# Shaping an antibody Fv against SdhE

The target is the FAD assembly factor SdhE from Candidatus Deianeiraea vastatrix. The site is formed by helices and adjoining loops, and it mixes aromatic side chains with polar and charged ones.

Target sequence: MDDKVKKLIYQSSHRGCKETDFLLTNFAQENCINMSERELKVYEEFLSENDWDIYNWIVTNSNYEERYSFIIRGIYNNINVQKL

Starting Fv: VH: DVQLQESGPSLVKPSQTLSLTCSVTGDSITSGIWSWIRKFPGNRLEYMGFVTSNGYTRYNPSLKSRISITRDTSKNQYYLDLNSVTTEDTATYYCANNVGDYWGQGTLVTVSA VL: DIVLTQSPATLSVTPGNSVSLSCRASQSIRSSLHWYQQKSHESPRLLIKYASTLLSGIPSRFSGSGSGTDFTLSINSVETEDFGMYFCQQLYDLPLTFGGGTKLEIK

Structure prediction before any mutation:
């Protein structure tokens, strides 16, 4: 596994908000290994965002920069499926 | 600059529902997290819960089935309903954006027979 | 629920002296702690985000430090407008919780 991918998975699981810890850990473990170099760069920038902003974007599926869409939509859809 | 202003009754009788309005100016409640927080006599603060622009809510479990937070984006307002109040609900009630970035002036609500 | 314990409950200080206010969490909250000031008849004002980030417009004599469970708000050379209540708030886990406050008063 690439060292950059390992770093991003670690950062995804060590957040300042417990809910985003859980949500980002699952997403990163499932998706980071298959991301393009461009997607990994965007994901790294996404991880620098505020945790309560990230939380709001996920639970509303709104108000995020379009470049983050592949992250937010991926997580949002999982949450809605599990609410059945 | 975001400004928040609480409004509603200052006196509520036990067993009634406490209903408050937060009017927001300088920003739109169509995005973000919008909170209610109260301060009891003796300086104890309690985070009550929040509502998002699309109506998603999270409440303090201590308030469970008694609390409801709603919003009306067309009026740029959000609301607190607290059911079955007792004198222990006497507090100053604040609305706040996010989890406490900007606070309203607060409104004292006294629960008394 | 994560309990925040602030100490001391009251801190008496002569203007010009420096003080430190403590906030201790019942479990690690990493750096997810805000500090607020509340003066008489005013609403709380956010001073410091995420343990150490001073908000724009807050005097540089205020600073925050700590991570994990132990946090400190420092005021270098206290001024008369600094007297009032100080609260910490954890943002790590729901429900969000506040400390009991420290009253900063003139000696």
């Amino acid at each position: 596994m690439d060292d950059k991918v390992k770093k991003l998975i670690y950062q995804s699981s060590h957040r300042g908000c417990k809910e985003t810890d859980f949500l980002l850990t699952n997403f990163a473990q499932e998706n980071c290994i298959n991301m393009s170099e461009r997607e990994l760069k965007v994901y790294e920038e996404f991880l620098s965002e505020n945790d309560w902003d990230i939380y709001n974007w996920i639970v509303t599926n709104s108000n995020y920069e379009e470049r983050y869409s592949f992250i937010i939509r991926g997580i949002y859809n999982n949450i809605n499926v599990q609410k059945l | 600059d975001v400004q928040l202003q609480e409004s509603g009754p200052s006196l509520v009788k036990p067993s009634q529902t406490l209903s408050l309005t937060c009017s927001v100016t300088g920003d739109s409640i169509t995005s973000g997290i919008w909170s209610w927080i109260r301060k009891f006599p003796g300086n104890r603060l309690e985070y009550m819960g929040f509502v998002t622009s699309n109506g998603y809510t999270r409440y303090n479990p201590s308030l469970k089935s008694r609390i409801s937070i709603t919003r009306d984006t067309s009026k740029n307002q959000y609301y607190l309903d607290l059911n079955s109040v007792t004198t222990e609900d006497t507090a100053t009630y604040y609305c706040a954006n996010n989890v406490g970035d900007y606070w309203g002036q607060g409104t004292l609500v006294t629960v008394s027979a | 629920d994560i309990v925040l314990t602030q100490s001391p409950a009251t801190l008496s200080v002569t203007p010009g002296n420096s003080v430190s206010l403590s906030c201790r969490a019942s479990q690690s909250i990493r750096s997810s702690l805000h500090w607020y000031q509340q003066k008489s008849h005013e609403s709380p004002r956010l001073l410091i985000k995420y343990a150490s980030t001073l908000l724009s417009g807050i005097p540089s004599r205020f600073s925050g430090s700590g991570s994990g469970t132990d946090f400190t708000l420092s005021i270098n050379s206290v001024e008369t407008e600094d007297f009032g209540m100080y609260f910490c708030q954890q943002l790590y886990d729901l429900p969000l919780t506040f400390g009991g406050g420290t009253k900063l008063e003139i000696k």

One part of the site runs from target Ser13 to Asp21 and another from Asn50 to Asn63, with Val81 and Leu84 nearby. Antibody residues are marked VH or VL and numbered sequentially along each chain; unmarked residues belong to the target. All structures and outcomes here are computed predictions, untested by experiment. Each step is compared with the parent sequence, meaning the best design so far.

## VH Ile33 to Phe and VH Val99 to Ile

What happens when VH Ile33 becomes Phe and VH Val99 becomes Ile?

Predicted affinity is higher, and both mutations enter the parent sequence. VH Ile33 lies against Asn56, whereas the Phe meets Trp52, which VH residue 99 touches before and after. The backbones of VH Thr30 and VH Gly32 gain hydrogen bonds to Asn63 and Asn56, respectively. Larger hydrophobic side chains probably cover the tryptophan better, though neither mutation is tested alone.

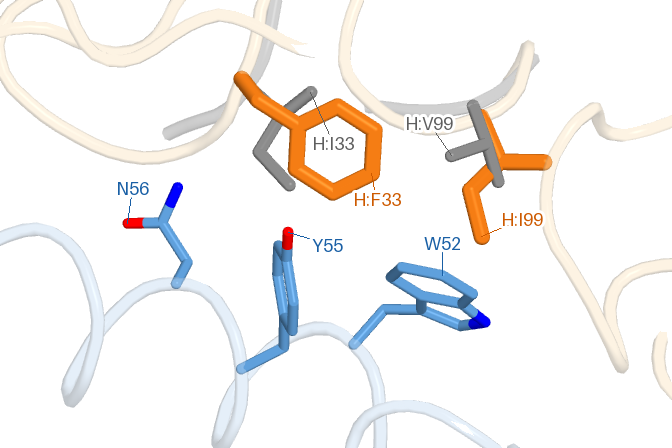
VH Ile33 to Phe and VH Val99 to Ile, with old side chains gray, new ones orange, and target Trp52, Tyr55 and Asn56 blue. Here and below, any dashes link polar atoms that lie close in one sampled model; only those that persist from model to model count as bonds in the text.

## VH Phe50 to Tyr and VL Tyr50 to Phe

VH Phe50 to Tyr adds a hydroxyl, and VL Tyr50 to Phe removes one. What follows?

Predicted affinity is far lower, and no reliable complex emerges. In the parent sequence, VH Phe50 rests against Tyr55 and VL Tyr50 hydrogen-bonds to Asn50. Phe cannot make that bond, and the added VH hydroxyl may fit poorly beside Tyr55.

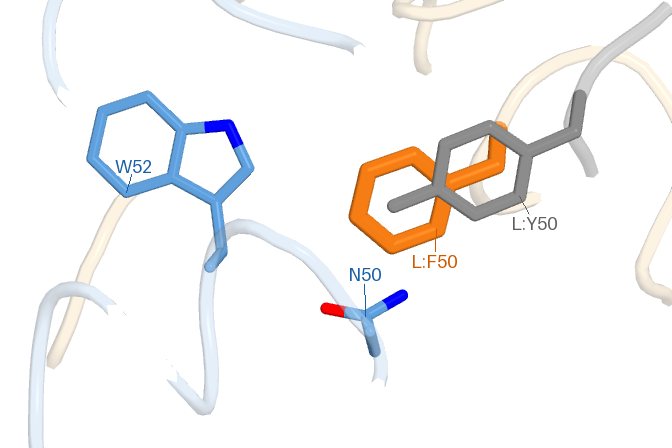
VL Tyr50 to Phe beside target Asn50 and Trp52.

## VH Phe50 to Trp and VH Tyr56 to Lys

How does the design fare with VH Phe50 to Trp and VH Tyr56 to Lys?

It has much lower predicted affinity and an uncertain placement. VH Tyr56 normally touches Tyr55, Val59, Val81 and Leu84, and hydrogen-bonds to Tyr55 and the Leu84 backbone. Lys probably suits this largely nonpolar surface poorly, while Trp may crowd Tyr55.

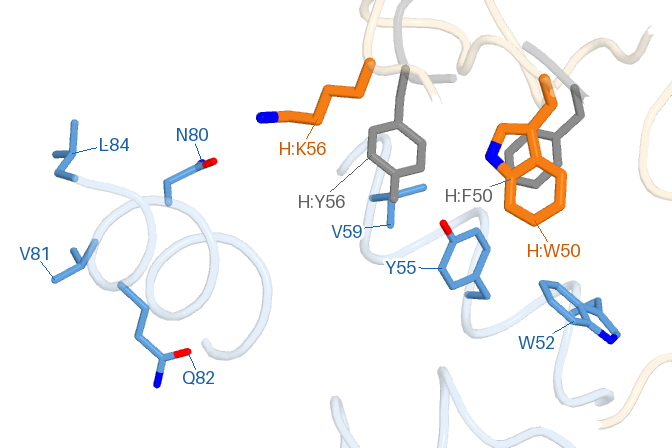
VH Phe50 to Trp and VH Tyr56 to Lys near target Tyr55, Val59, Val81 and Leu84.

## VH Phe33 to Asn and VH Tyr56 to Leu

What comes of VH Phe33 to Asn with VH Tyr56 to Leu?

Predicted affinity falls sharply, leaving no dependable structure. Asn removes the ring that meets Trp52. Leu is hydrophobic but lacks the ring and hydroxyl of VH Tyr56, so nonpolar character alone may be insufficient there.

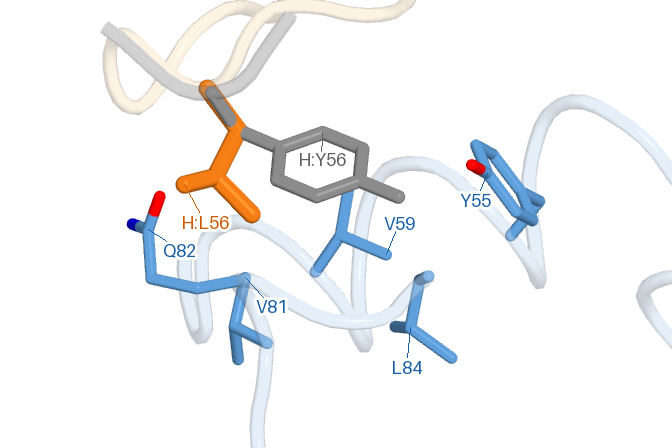
VH Tyr56 to Leu, overlaid on the parent's pose, with target Tyr55, Val59, Val81 and Leu84.

## VH Ser53 to Gln and VL Asp93 to Ser

Where do VH Ser53 to Gln and VL Asp93 to Ser take the design?

They give higher predicted affinity and are carried forward. VH Ser53 only grazes Thr60 and Ser62, while the longer Gln hydrogen-bonds to both and to Asn56. VL Ser93 still touches Lys18, giving up a salt bridge to it but removing a negative charge near Glu19. The new bonds, reduced repulsion or both could explain the gain.

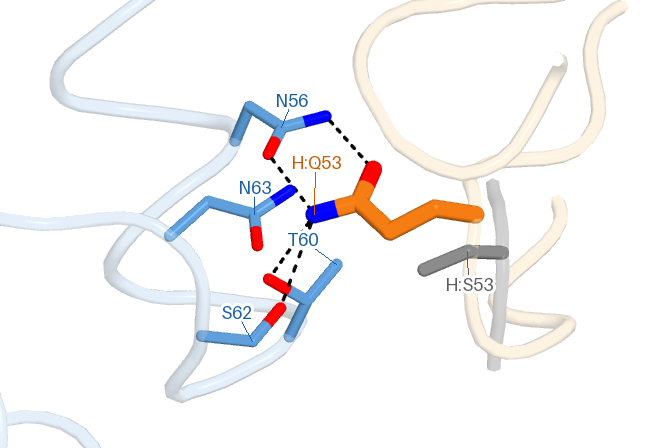
VH Ser53 to Gln among target Asn56, Thr60, Ser62 and Asn63.

## VL Leu91 to Pro and VL Ser93 to Asp

What is the effect of VL Leu91 to Pro with VL Ser93 to Asp?

Predicted affinity is much lower. Pro keeps the backbone hydrogen bond to Trp52, and Asp restores both the Lys18 salt bridge and the like charge near Glu19. These contacts do not explain so large a loss, although proline might strain the loop.

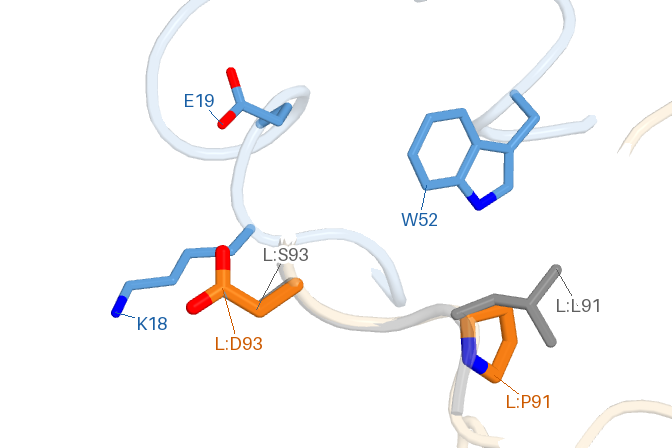
VL Leu91 to Pro and VL Ser93 to Asp with target Lys18, Glu19 and Trp52.

## VL Ser93 to Ile and VL Leu94 to Phe

How does the interface respond to VL Ser93 to Ile and VL Leu94 to Phe?

The result is far lower predicted affinity. Ile maintains contact with Lys18. VL Leu94 nestles against Glu19 and Trp52, with a backbone hydrogen bond to Glu19, but Phe merely brushes Glu19. VH Arg58 also loses its bond to Tyr55, suggesting that the added bulk shifts the fit.

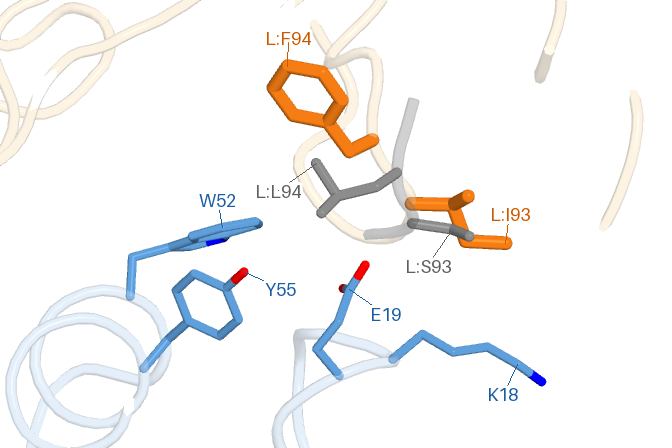
VL Ser93 to Ile and VL Leu94 to Phe near target Lys18, Glu19, Trp52 and Tyr55.

## VH Tyr56 to Arg and VL Leu94 to Met

What if VH Tyr56 becomes Arg and VL Leu94 becomes Met?

Predicted affinity drops steeply, and the Fv cannot be placed with confidence. Arg replaces the ring lying on Tyr55 and Val59 with a flexible, charged chain, while Met replaces the branched side chain beside Glu19 and Trp52. Either could spoil a close match in shape.

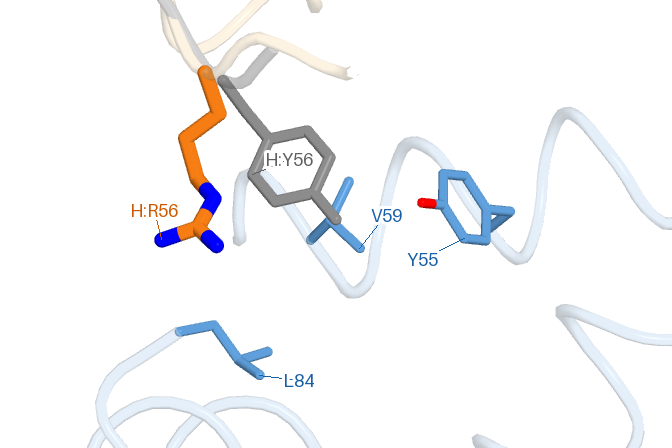
VH Tyr56 to Arg, overlaid on the parent's pose, with target Tyr55, Val59 and Leu84.

## VH Gln53 to Lys and VL Arg30 to Ser

How does VH Gln53 to Lys plus VL Arg30 to Ser compare with the parent sequence?

Its predicted affinity is lower. Lys keeps the hydrogen bond to Ser62 but loses those to Asn56 and Thr60, perhaps because it can only donate, whereas an amide also accepts. VL Ser30 scarcely reaches Gly16 and lacks the arginine's bond to the Arg15 backbone. Both losses may contribute.

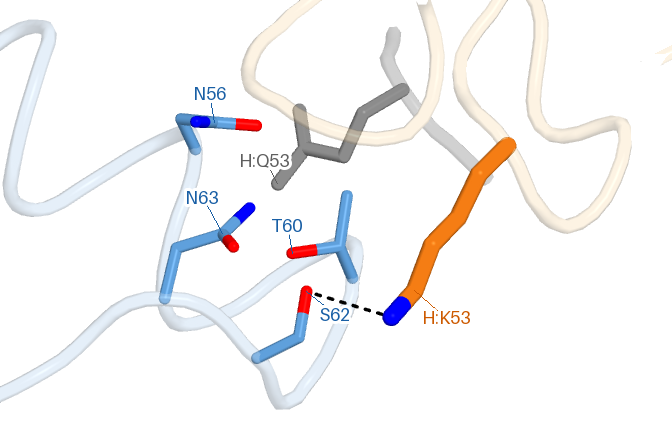
VH Gln53 to Lys among target Asn56, Thr60, Ser62 and Asn63.

## VH Asp101 to Thr and VL Ser32 to Tyr

What results from VH Asp101 to Thr and VL Ser32 to Tyr?

Predicted affinity is higher, making this the new parent sequence. VL Ser32 hydrogen-bonds to the Gly16 backbone. Tyr instead spreads across Gly16, Cys17 and Asp51, bonding to Asp51 and the Cys17 backbone. VL Arg30 shifts its backbone partner from Arg15 to Gly16, and VH Arg58 loses a salt bridge to Glu19.

Bridging both parts of the site plausibly helps. VH residue 101 makes no lasting target contact in either form, but an indirect contribution remains possible.

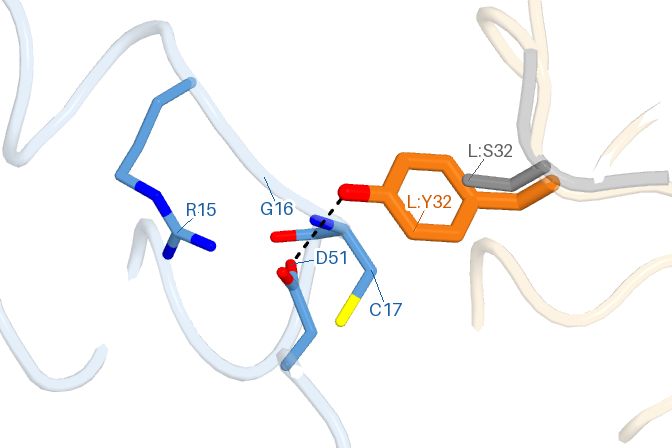
VL Ser32 to Tyr beside target Arg15, Gly16, Cys17 and Asp51.

## VH Phe33 to Ile and VL Ser93 to Asp

VH Phe33 to Ile and VL Ser93 to Asp restore starting residues. With what result?

Predicted affinity is far lower, with no trustworthy binding geometry. VH Phe33 by now contacts Trp52, Tyr55 and Asn56, a surface Ile probably covers less well, and Asp may again repel Glu19. Both residues sit in the starting interface, however, so the severity is not fully explained.

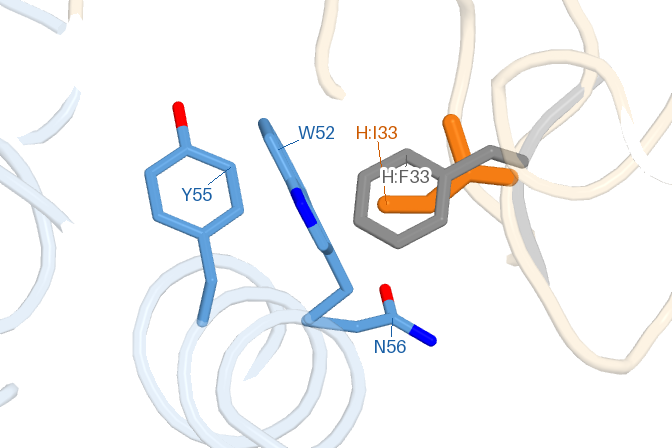
VH Phe33 to Ile with target Trp52, Tyr55 and Asn56.

## VL Arg30 to Tyr and VL Tyr92 to Val

What do VL Arg30 to Tyr and VL Tyr92 to Val do together?

They lower predicted affinity greatly and leave the complex unresolved. VL Arg30 touches His14, bonds to the Gly16 backbone and forms a salt bridge with Asp21, which neutral Tyr cannot reproduce. Val is probably too small to cover Cys17 and Lys18 as VL Tyr92 does.

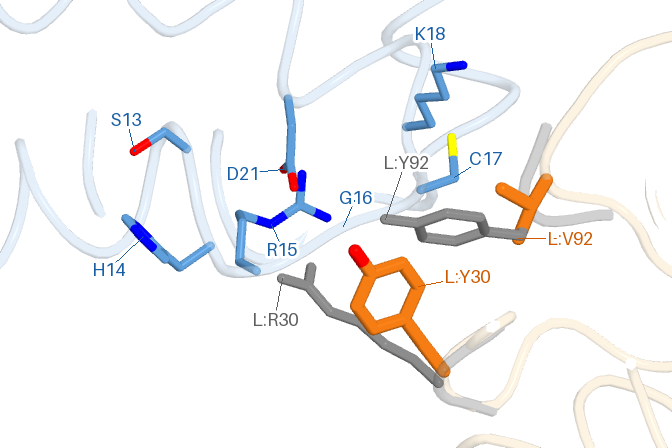
VL Arg30 to Tyr and VL Tyr92 to Val, overlaid on the parent's pose, with target His14, Cys17, Lys18 and Asp21.

## VL Arg30 to Leu and VL Leu94 to Phe

How does pairing VL Arg30 to Leu with VL Leu94 to Phe turn out?

Much lower affinity is predicted, without a credible docking arrangement. The Leu side chain can neither pair with Asp21 nor bond to Gly16. Phe may again fit badly beside Glu19 and Trp52, though it is never tried alone.

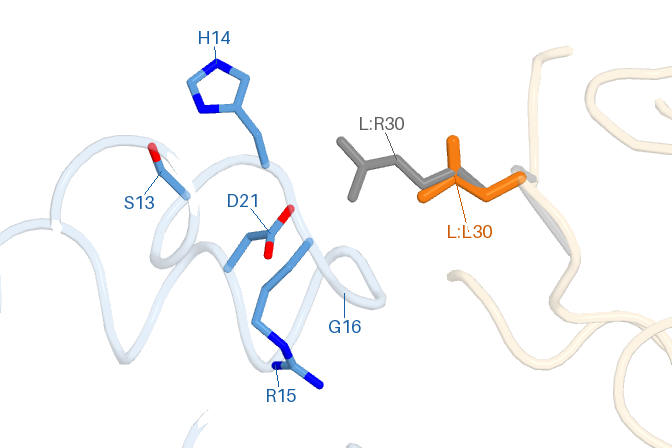
VL Arg30 to Leu, overlaid on the parent's pose, with target His14, Gly16 and Asp21.

## VH Arg58 to Ala and VL Tyr32 to Ser

What happens with VH Arg58 to Ala and VL Tyr32 to Ser?

This variant has lower predicted affinity. Ala gives up the arginine's hydrogen bond to Tyr55 and its contact with Leu84. Ser returns to bonding with the Gly16 backbone and releases Cys17 and Asp51. Both side chains appear too short for their predecessors' roles, and their costs cannot be separated.

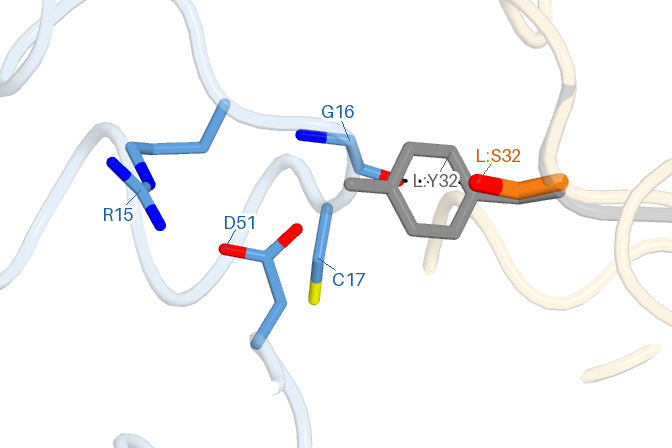
VL Tyr32 to Ser beside target Gly16, Cys17 and Asp51.

## VH Thr30 to Val and VL Tyr92 to Met

What follows from VH Thr30 to Val and VL Tyr92 to Met?

Predicted affinity is far lower. Val preserves the backbone hydrogen bond to Asn63. Met touches Gly16 instead of Cys17 and Lys18, and the backbone-to-backbone bond with Lys18 disappears. VL Arg30 also loses His14, Gly16 and Asp21, which suggests that VL Tyr92 helps hold it in place.

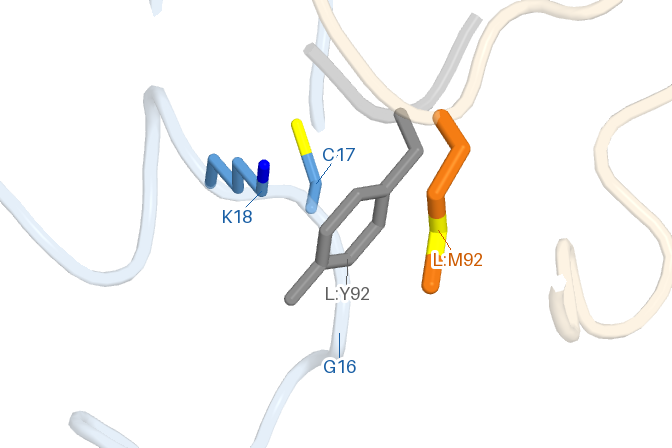
VL Tyr92 to Met with target Gly16, Cys17 and Lys18.

## The resulting design

The best design combines VH Ile33 to Phe, VH Ser53 to Gln, VH Val99 to Ile, VH Asp101 to Thr, VL Ser32 to Tyr and VL Asp93 to Ser. Its predicted affinity is far higher than that of the starting Fv, and its interface is modelled with confidence.

Final Fv: VH: DVQLQESGPSLVKPSQTLSLTCSVTGDSITSGFWSWIRKFPGNRLEYMGFVTQNGYTRYNPSLKSRISITRDTSKNQYYLDLNSVTTEDTATYYCANNIGTYWGQGTLVTVSA VL: DIVLTQSPATLSVTPGNSVSLSCRASQSIRSYLHWYQQKSHESPRLLIKYASTLLSGIPSRFSGSGSGTDFTLSINSVETEDFGMYFCQQLYSLPLTFGGGTKLEIK

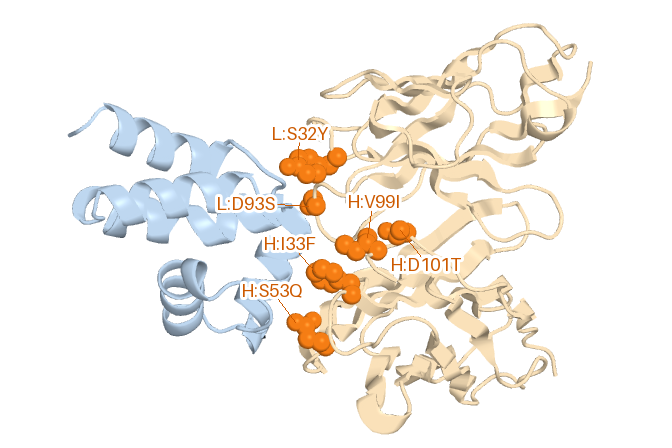
The whole final complex, with the target pale blue, the Fv pale orange and side chains that differ from the start as orange spheres.

## What SdhE wants from a binder

The predictions favor a hydrophobic surround for Trp52, made of aromatic VH Phe33 and branched VH Ile99, VL Leu94 and VL Leu96. Around Tyr55 and Val59 they favor the ring and hydroxyl of VH Tyr56, supported by VH Arg58.

Polar parts of the site appear to reward reach and hydrogen bonding. The amide of VH Gln53 links Asn56, Thr60 and Ser62, VL Tyr32 spans Cys17 and Asp51, and VL Tyr50 bonds to Asn50. Positively charged VL Arg30 pairs with Asp21, while VL Tyr92 covers Cys17 and Lys18. Small, neutral Ser is preferred at VL position 93.

Because the mutations come in pairs, individual warnings are inferences. The predictions argue against replacing VH Tyr56, VL Arg30 or VL Tyr92, and against enlarging VH Phe50. In VL they also disfavor Pro at position 91, Asp at 93 beside the target's Glu19, and Phe or Met at 94.